Scientist: The starting design is a nanobody against a bacterial toxin, an mRNA interferase of the RelE/StbE family. Both chains are numbered sequentially.

Target: MQYILSKQFKKDFSKLPKTTKAKALIALELFTQDPNHPTLRIHALRGKWAGHFSLDVTGDTRAIYFVVEEGIVRFVTIGSHSQLYK

Starting nanobody: QVQLVESGGGLVQAGGSLRLSCAASGATDELLWMTWFRQAPGKEREFVAAVNLFSGTTTYLPSVKGRFTISRDNAKNTVYLQMSSLKPEDTAVYYCGGGLTSSNPRSLRQDYWGQGTQVTVSS

Here is the predicted structure of the unmutated complex.
């Protein structure tokens, strides 16, 4: 699995606490190696985020992506559950 | 849509130092990696160094580790290769590469390539 990081994702990432940033980098690496890994808890989103997927970074922090083509996704944002779904 | 331009190549005596530059222009906002490769006459192009423009992570060819340092200036969209303790074996055309995805930066399948700059190390 490969990914592209959008400009907005990079901006939202920069605002995260240091420990959350570290966990995000670990989750991104795990996603490239094994996108089906159960700790990522990847699932399709509905409503506002229809056509997008959630990837778990921490218990509360999620990264949001959509599929560009087979084997390539584009991360569009990262944030807490309340930030992403309000 | 990204153009990469290398500079700083030249002739240098063994034991000397040289700094290569790679300037990126165009749609650079989503570049994830910038890399250095080199190709000696009659040999395949080989990975030298890479920097992840998002995480800052660097990686090196083992034979240059400790002698070469990759660094970046994000304000100028420029990556540098500082080369020290140069050996005749380092003689090659040095190419800058760029990648948009999380793919292996050591791969010859870079999204963009520069034109190359010649480095010649004399004994």

How does it sit?

Colleague: The structures and outcomes here all come from computation, with nothing measured. In the binder's CDR1, D29 and E30 form salt bridges with target K7 and R74. In CDR2, F54 lies against target L5, F9, K10, F13 and L25. In CDR3, T101 and S102 run along the target's N-terminal strand.

Scientist: What does D29→R do?

Colleague: Binder D29 pairs with target K7 and makes a backbone hydrogen bond to K10. With arginine, predicted binding is weaker. The hydrogen bond survives, but the salt bridge goes, and a positive charge probably sits poorly beside lysine.

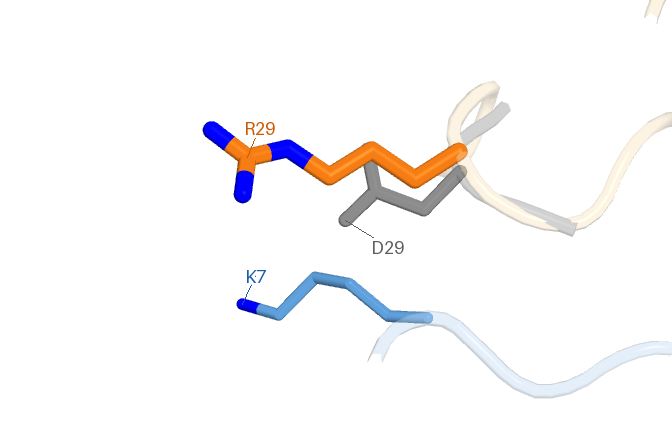
D29→R beside target K7, with the old side chain gray, the new one orange and target residues blue. Each close-up shows one of several predicted models, with close polar atoms joined by dashes; only those that persist from model to model count as bonds in the text.

Scientist: And D29→F, an uncharged ring facing K7?

Colleague: It ranks lower. The binder adopts another pose, with F29 against target F13, S14 and K21. That patch apparently doesn't repay the lost K7 pairing.

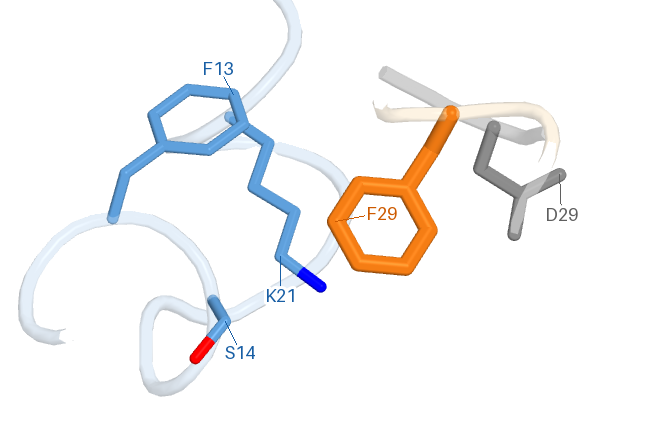
D29→F with target F13, S14 and K21, the old binder laid onto the new pose.

Scientist: What about E30→F?

Colleague: Binder E30 rests on target S6 and pairs with R74. The variant is far less likely to bind, by the model, and has no reliable pose. Losing the charge pair may remove an anchor.

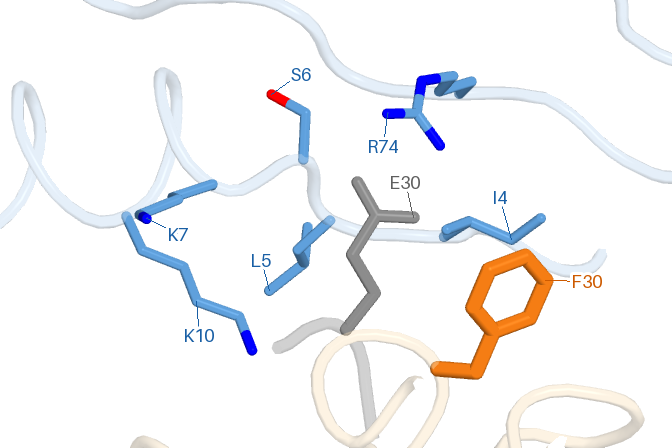
E30→F laid onto the earlier pose, near target S6 and R74.

Scientist: How does L31→Y/F54→W fare?

Colleague: Binder L31 makes a backbone hydrogen bond to target K10, and F54 covers the largely hydrophobic patch around F13. The pair ranks far lower, with no convincing placement. The larger rings may not fit, but neither can be blamed alone.

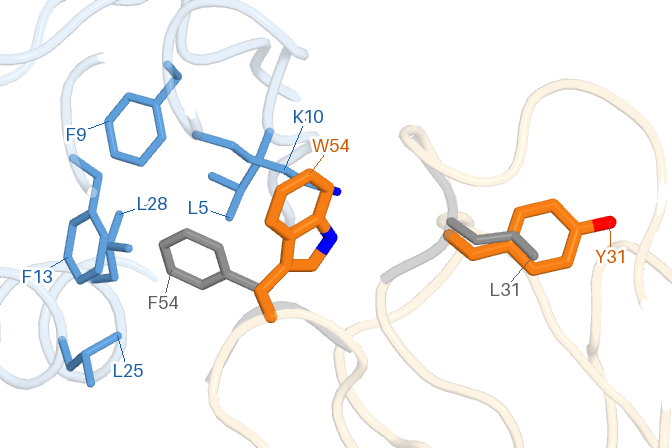
L31→Y/F54→W laid onto the earlier pose, near target K10, F13 and L25.

Scientist: What happens with L100→V in CDR3?

Colleague: Binder L100 only grazes target Y3 and I4. Valine is predicted to improve binding, and this becomes the running best. Its contacts are just as faint, so they don't explain the gain. A beta-branched side chain may favor an extended backbone beside the target strand.

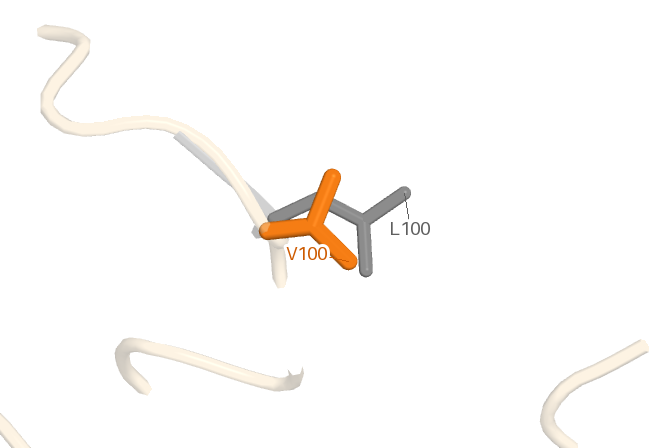
L100→V, with no target residue close enough to draw.

Scientist: And S102→T on that background?

Colleague: Binder S102 lies against target Y3, bonding backbone to backbone and making another hydrogen bond to Y3's main chain. With threonine, predicted binding is much weaker and the pose is uncertain. The hydroxyl remains, so perhaps even one extra methyl crowds this spot.

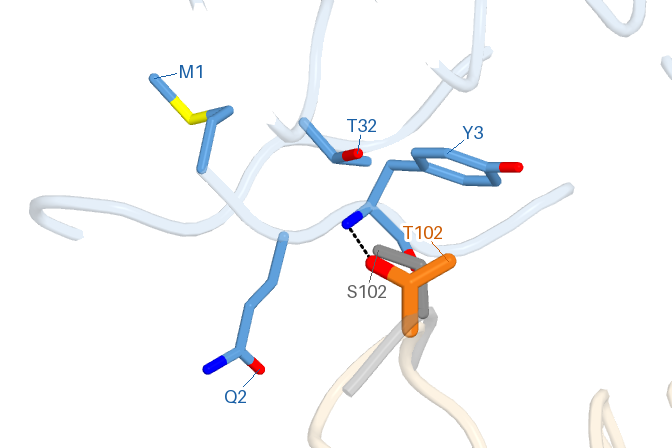
S102→T near target M1, Q2, Y3 and T32.

Scientist: What about S102→Q, a longer polar side chain facing Y3?

Colleague: It ranks far lower. Q102 hydrogen-bonds to target Y3 and touches T32, while binder T101 settles against Q2, but the backbone pairing is gone. That pairing seems to matter more than the added contacts.

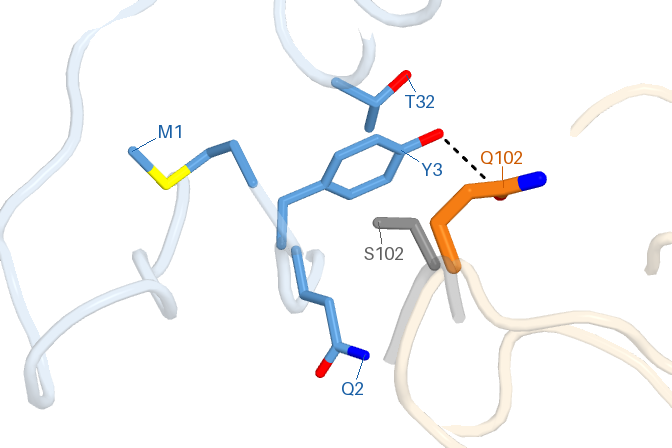
S102→Q near target Y3 and T32.

Scientist: What does L31→P do?

Colleague: Binder L31 holds target K10 through a backbone hydrogen bond. Proline is predicted to impair binding severely. It makes no lasting contact, and the D29–K10 hydrogen bond and E30–R74 salt bridge also disappear. Proline's constrained backbone probably reshapes CDR1.

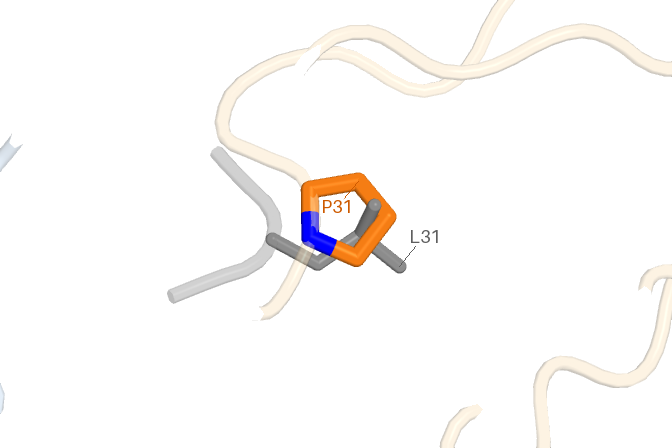
L31→P, with no target residue close enough to draw.

Scientist: And E30→Y?

Colleague: In the running best, binder E30 touches target I4 as well as S6, and pairs with R74. Tyrosine makes the design less likely to bind, by the model. It only brushes K10, and its hydroxyl seems no substitute for a negative charge.

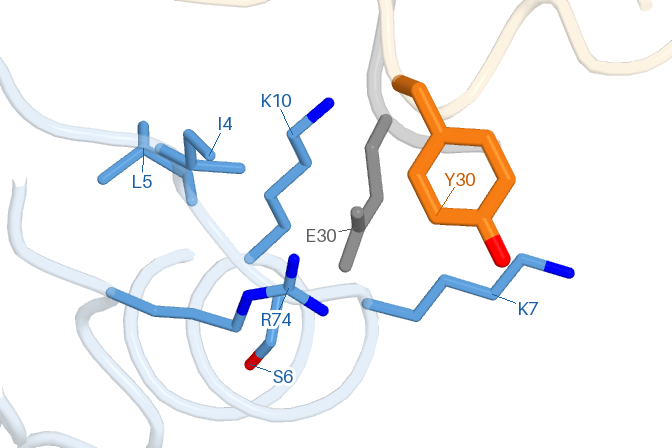
E30→Y near target I4, S6, K10 and R74.

Scientist: How about E30→N at that same R74 contact?

Colleague: Predicted binding is weaker. Asparagine scarcely reaches target R74, and binder L31 loses its hydrogen bond to K10. Shorter and neutral, it probably holds the loop less firmly.

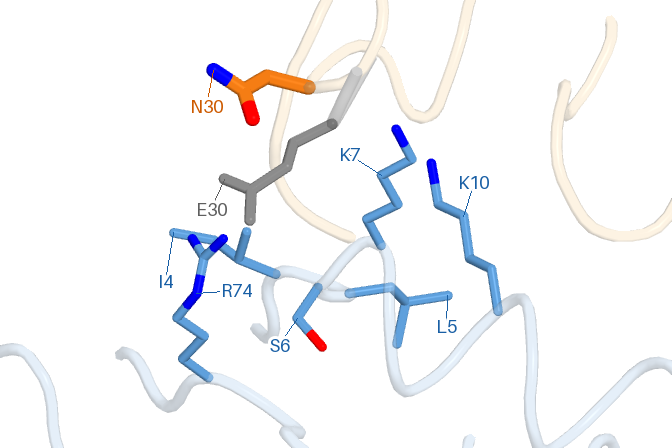
E30→N near target K10 and R74.

Scientist: What comes of V100→I?

Colleague: Binder V100 skims target Y3 and I4. The ranking is essentially unchanged, so valine stays. Isoleucine touches them just as lightly, and since both are beta-branched, the tie fits the idea about backbone shape.

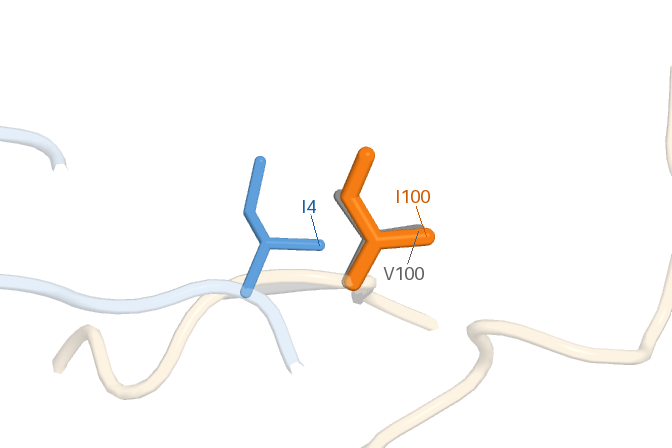
V100→I beside target I4.

Scientist: And L31→Y/S102→F?

Colleague: These binder residues make the backbone bonds to target K10 and Y3, respectively. The variant ranks far lower and finds no dependable pose. Crowding at 102 would fit the earlier results, though the two effects can't be separated.

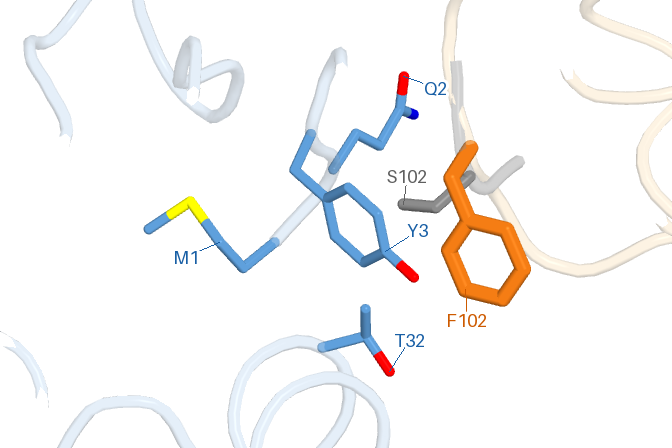
S102→F near target Y3 and T32.

Scientist: What about S55→Y/S102→L?

Colleague: Binder S55 rests on target L25, and S102 pairs with Y3. Predicted binding is much weaker, without a trustworthy pose. Replacing S102 could be enough to explain that, so we learn little about tyrosine at 55.

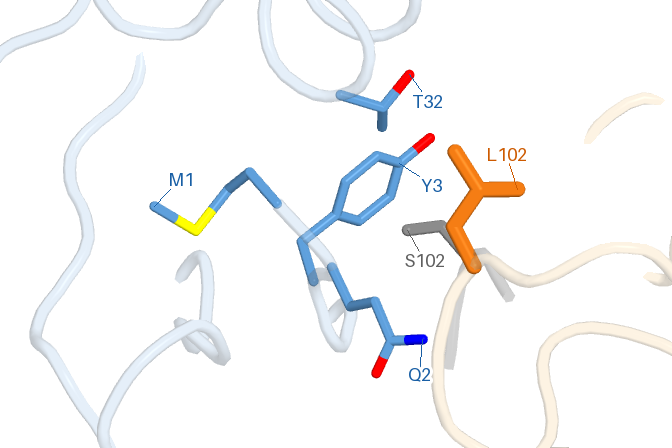
S102→L near target Y3 and T32.

Scientist: What does G99→S do?

Colleague: Binder G99 has no consistent contact with the target. Serine ranks higher and joins the running best. It makes no steady contact either, but binder S103 now lies against target Q2. Replacing a flexible glycine may help settle CDR3.

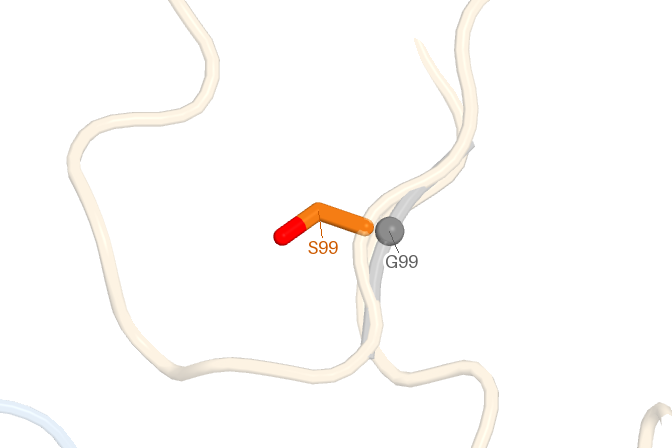
G99→S, with no target residue close enough to draw.

Scientist: And E30→A on that design?

Colleague: Binder E30 still touches target I4 and S6 and pairs with R74. Alanine is predicted to impair binding greatly, and it loses steady contact with the target. Since small, polar and aromatic replacements all rank lower, glutamate's charge and reach look important.

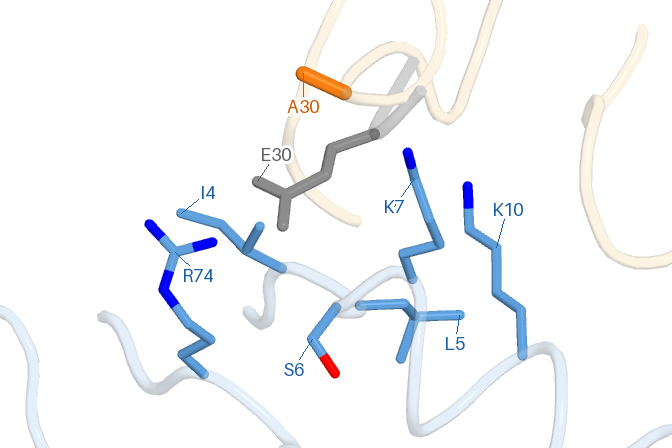
E30→A near target I4, S6 and R74.

Scientist: How does S55→T/S103→Q fare?

Colleague: Binder S55 sits against target L25, and S103 against Q2. This variant is more likely to bind, by the model, and becomes the running best. T55 keeps the L25 contact, while Q103 hardly meets Q2. Threonine's methyl might suit the leucine, but neither substitution appears alone, so the credit belongs to the pair.

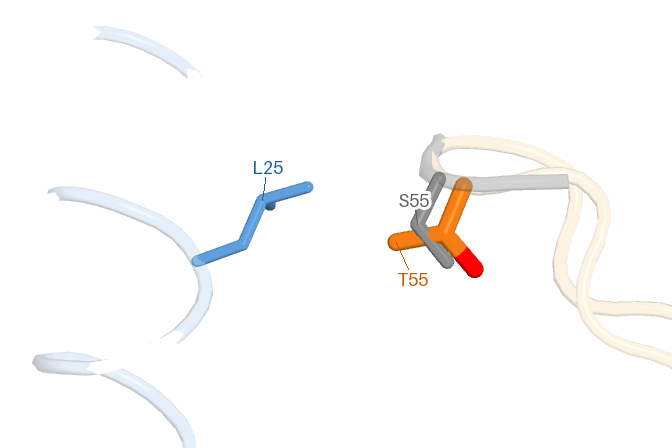
S55→T beside target L25.

Scientist: What about T101→W/Q103→R?

Colleague: Binder T101 hydrogen-bonds to target Q2 and rests on I4, while Q103 grazes Q2. The variant ranks far lower. W101 spreads over Q2, I4 and I72, and R103 meets Q2, but the hydrogen bond is lost and binder E30 leaves I4. Added bulk may displace the binder, though either substitution could be responsible.

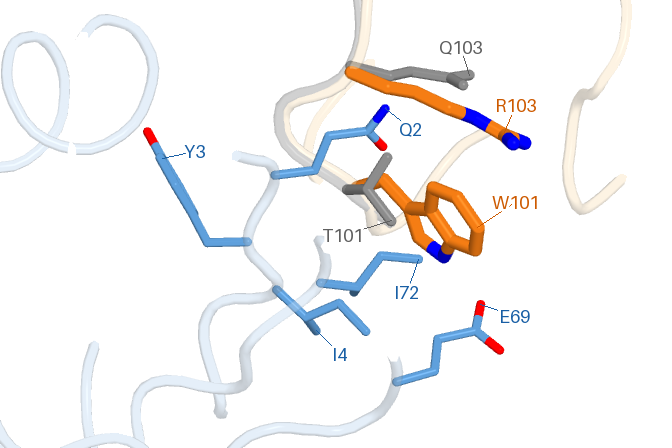
T101→W/Q103→R near target Q2, I4 and I72.

Scientist: And F54→V?

Colleague: In the running best, binder F54 contacts target L5, K10, F13 and L25. With valine, predicted binding is far weaker. Only K10 and F13 remain in contact, suggesting that it is too short to span the patch.

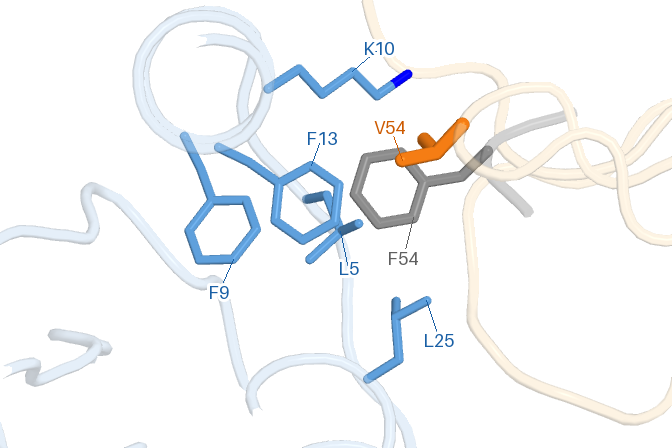
F54→V near target L5, K10, F13 and L25.

Scientist: What about F54→I against that same patch?

Colleague: It ranks far lower too. Isoleucine likewise keeps target K10 and F13 but misses L5 and L25, and binder E30 loses its contact with I4. Hydrophobicity alone seems insufficient without the ring's reach and flat shape.

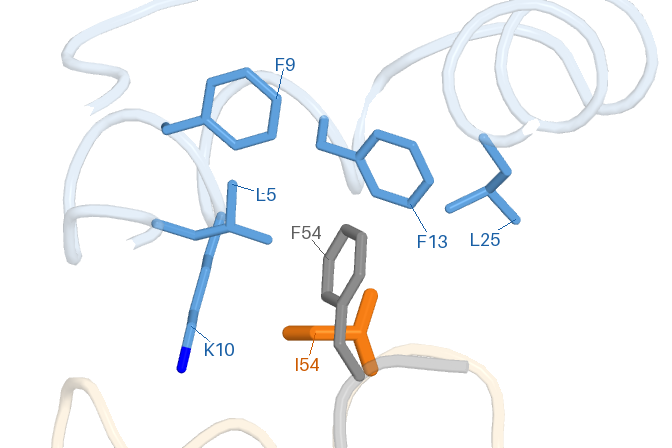
F54→I near target L5, K10, F13 and L25.

Scientist: Which design is best overall?

Colleague: The one carrying S55→T/G99→S/L100→V/S103→Q. It ranks far higher than the start, and its modelled interface is confident.

Final nanobody: QVQLVESGGGLVQAGGSLRLSCAASGATDELLWMTWFRQAPGKEREFVAAVNLFTGTTTYLPSVKGRFTISRDNAKNTVYLQMSSLKPEDTAVYYCGGSVTSQNPRSLRQDYWGQGTQVTVSS

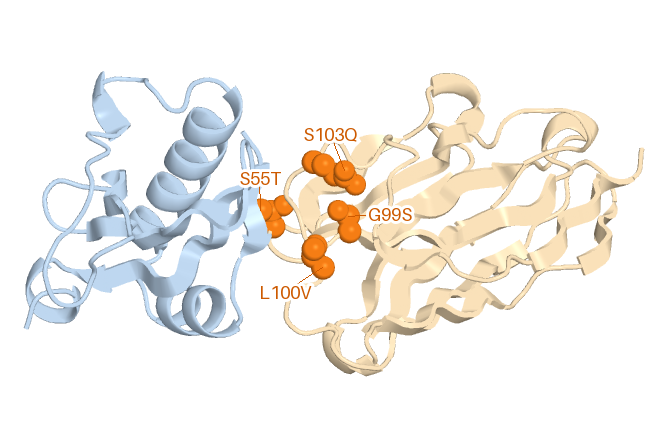
The final complex, with the target pale blue, the binder pale orange and side chains that differ from the start as orange spheres.

Scientist: So what does this target want from a binder?

Colleague: The predictions favor keeping the main contacts in all three loops. CDR1 needs acidic D29 and E30 facing target K7 and R74, with the backbone at 29 and 31 free to bond to K10. CDR2 needs phenylalanine at 54 to span target L5, F13 and L25. CDR3 needs a small serine at 102 pairing with target Y3, supported by T101 at Q2 and I4.

The predicted gains come from modest changes around those contacts: serine at 99, valine or isoleucine at 100, and threonine at 55 together with glutamine at 103. The predictions argue against removing either negative charge, putting proline at 31, shrinking F54, enlarging S102 or combining tryptophan at 101 with arginine at 103.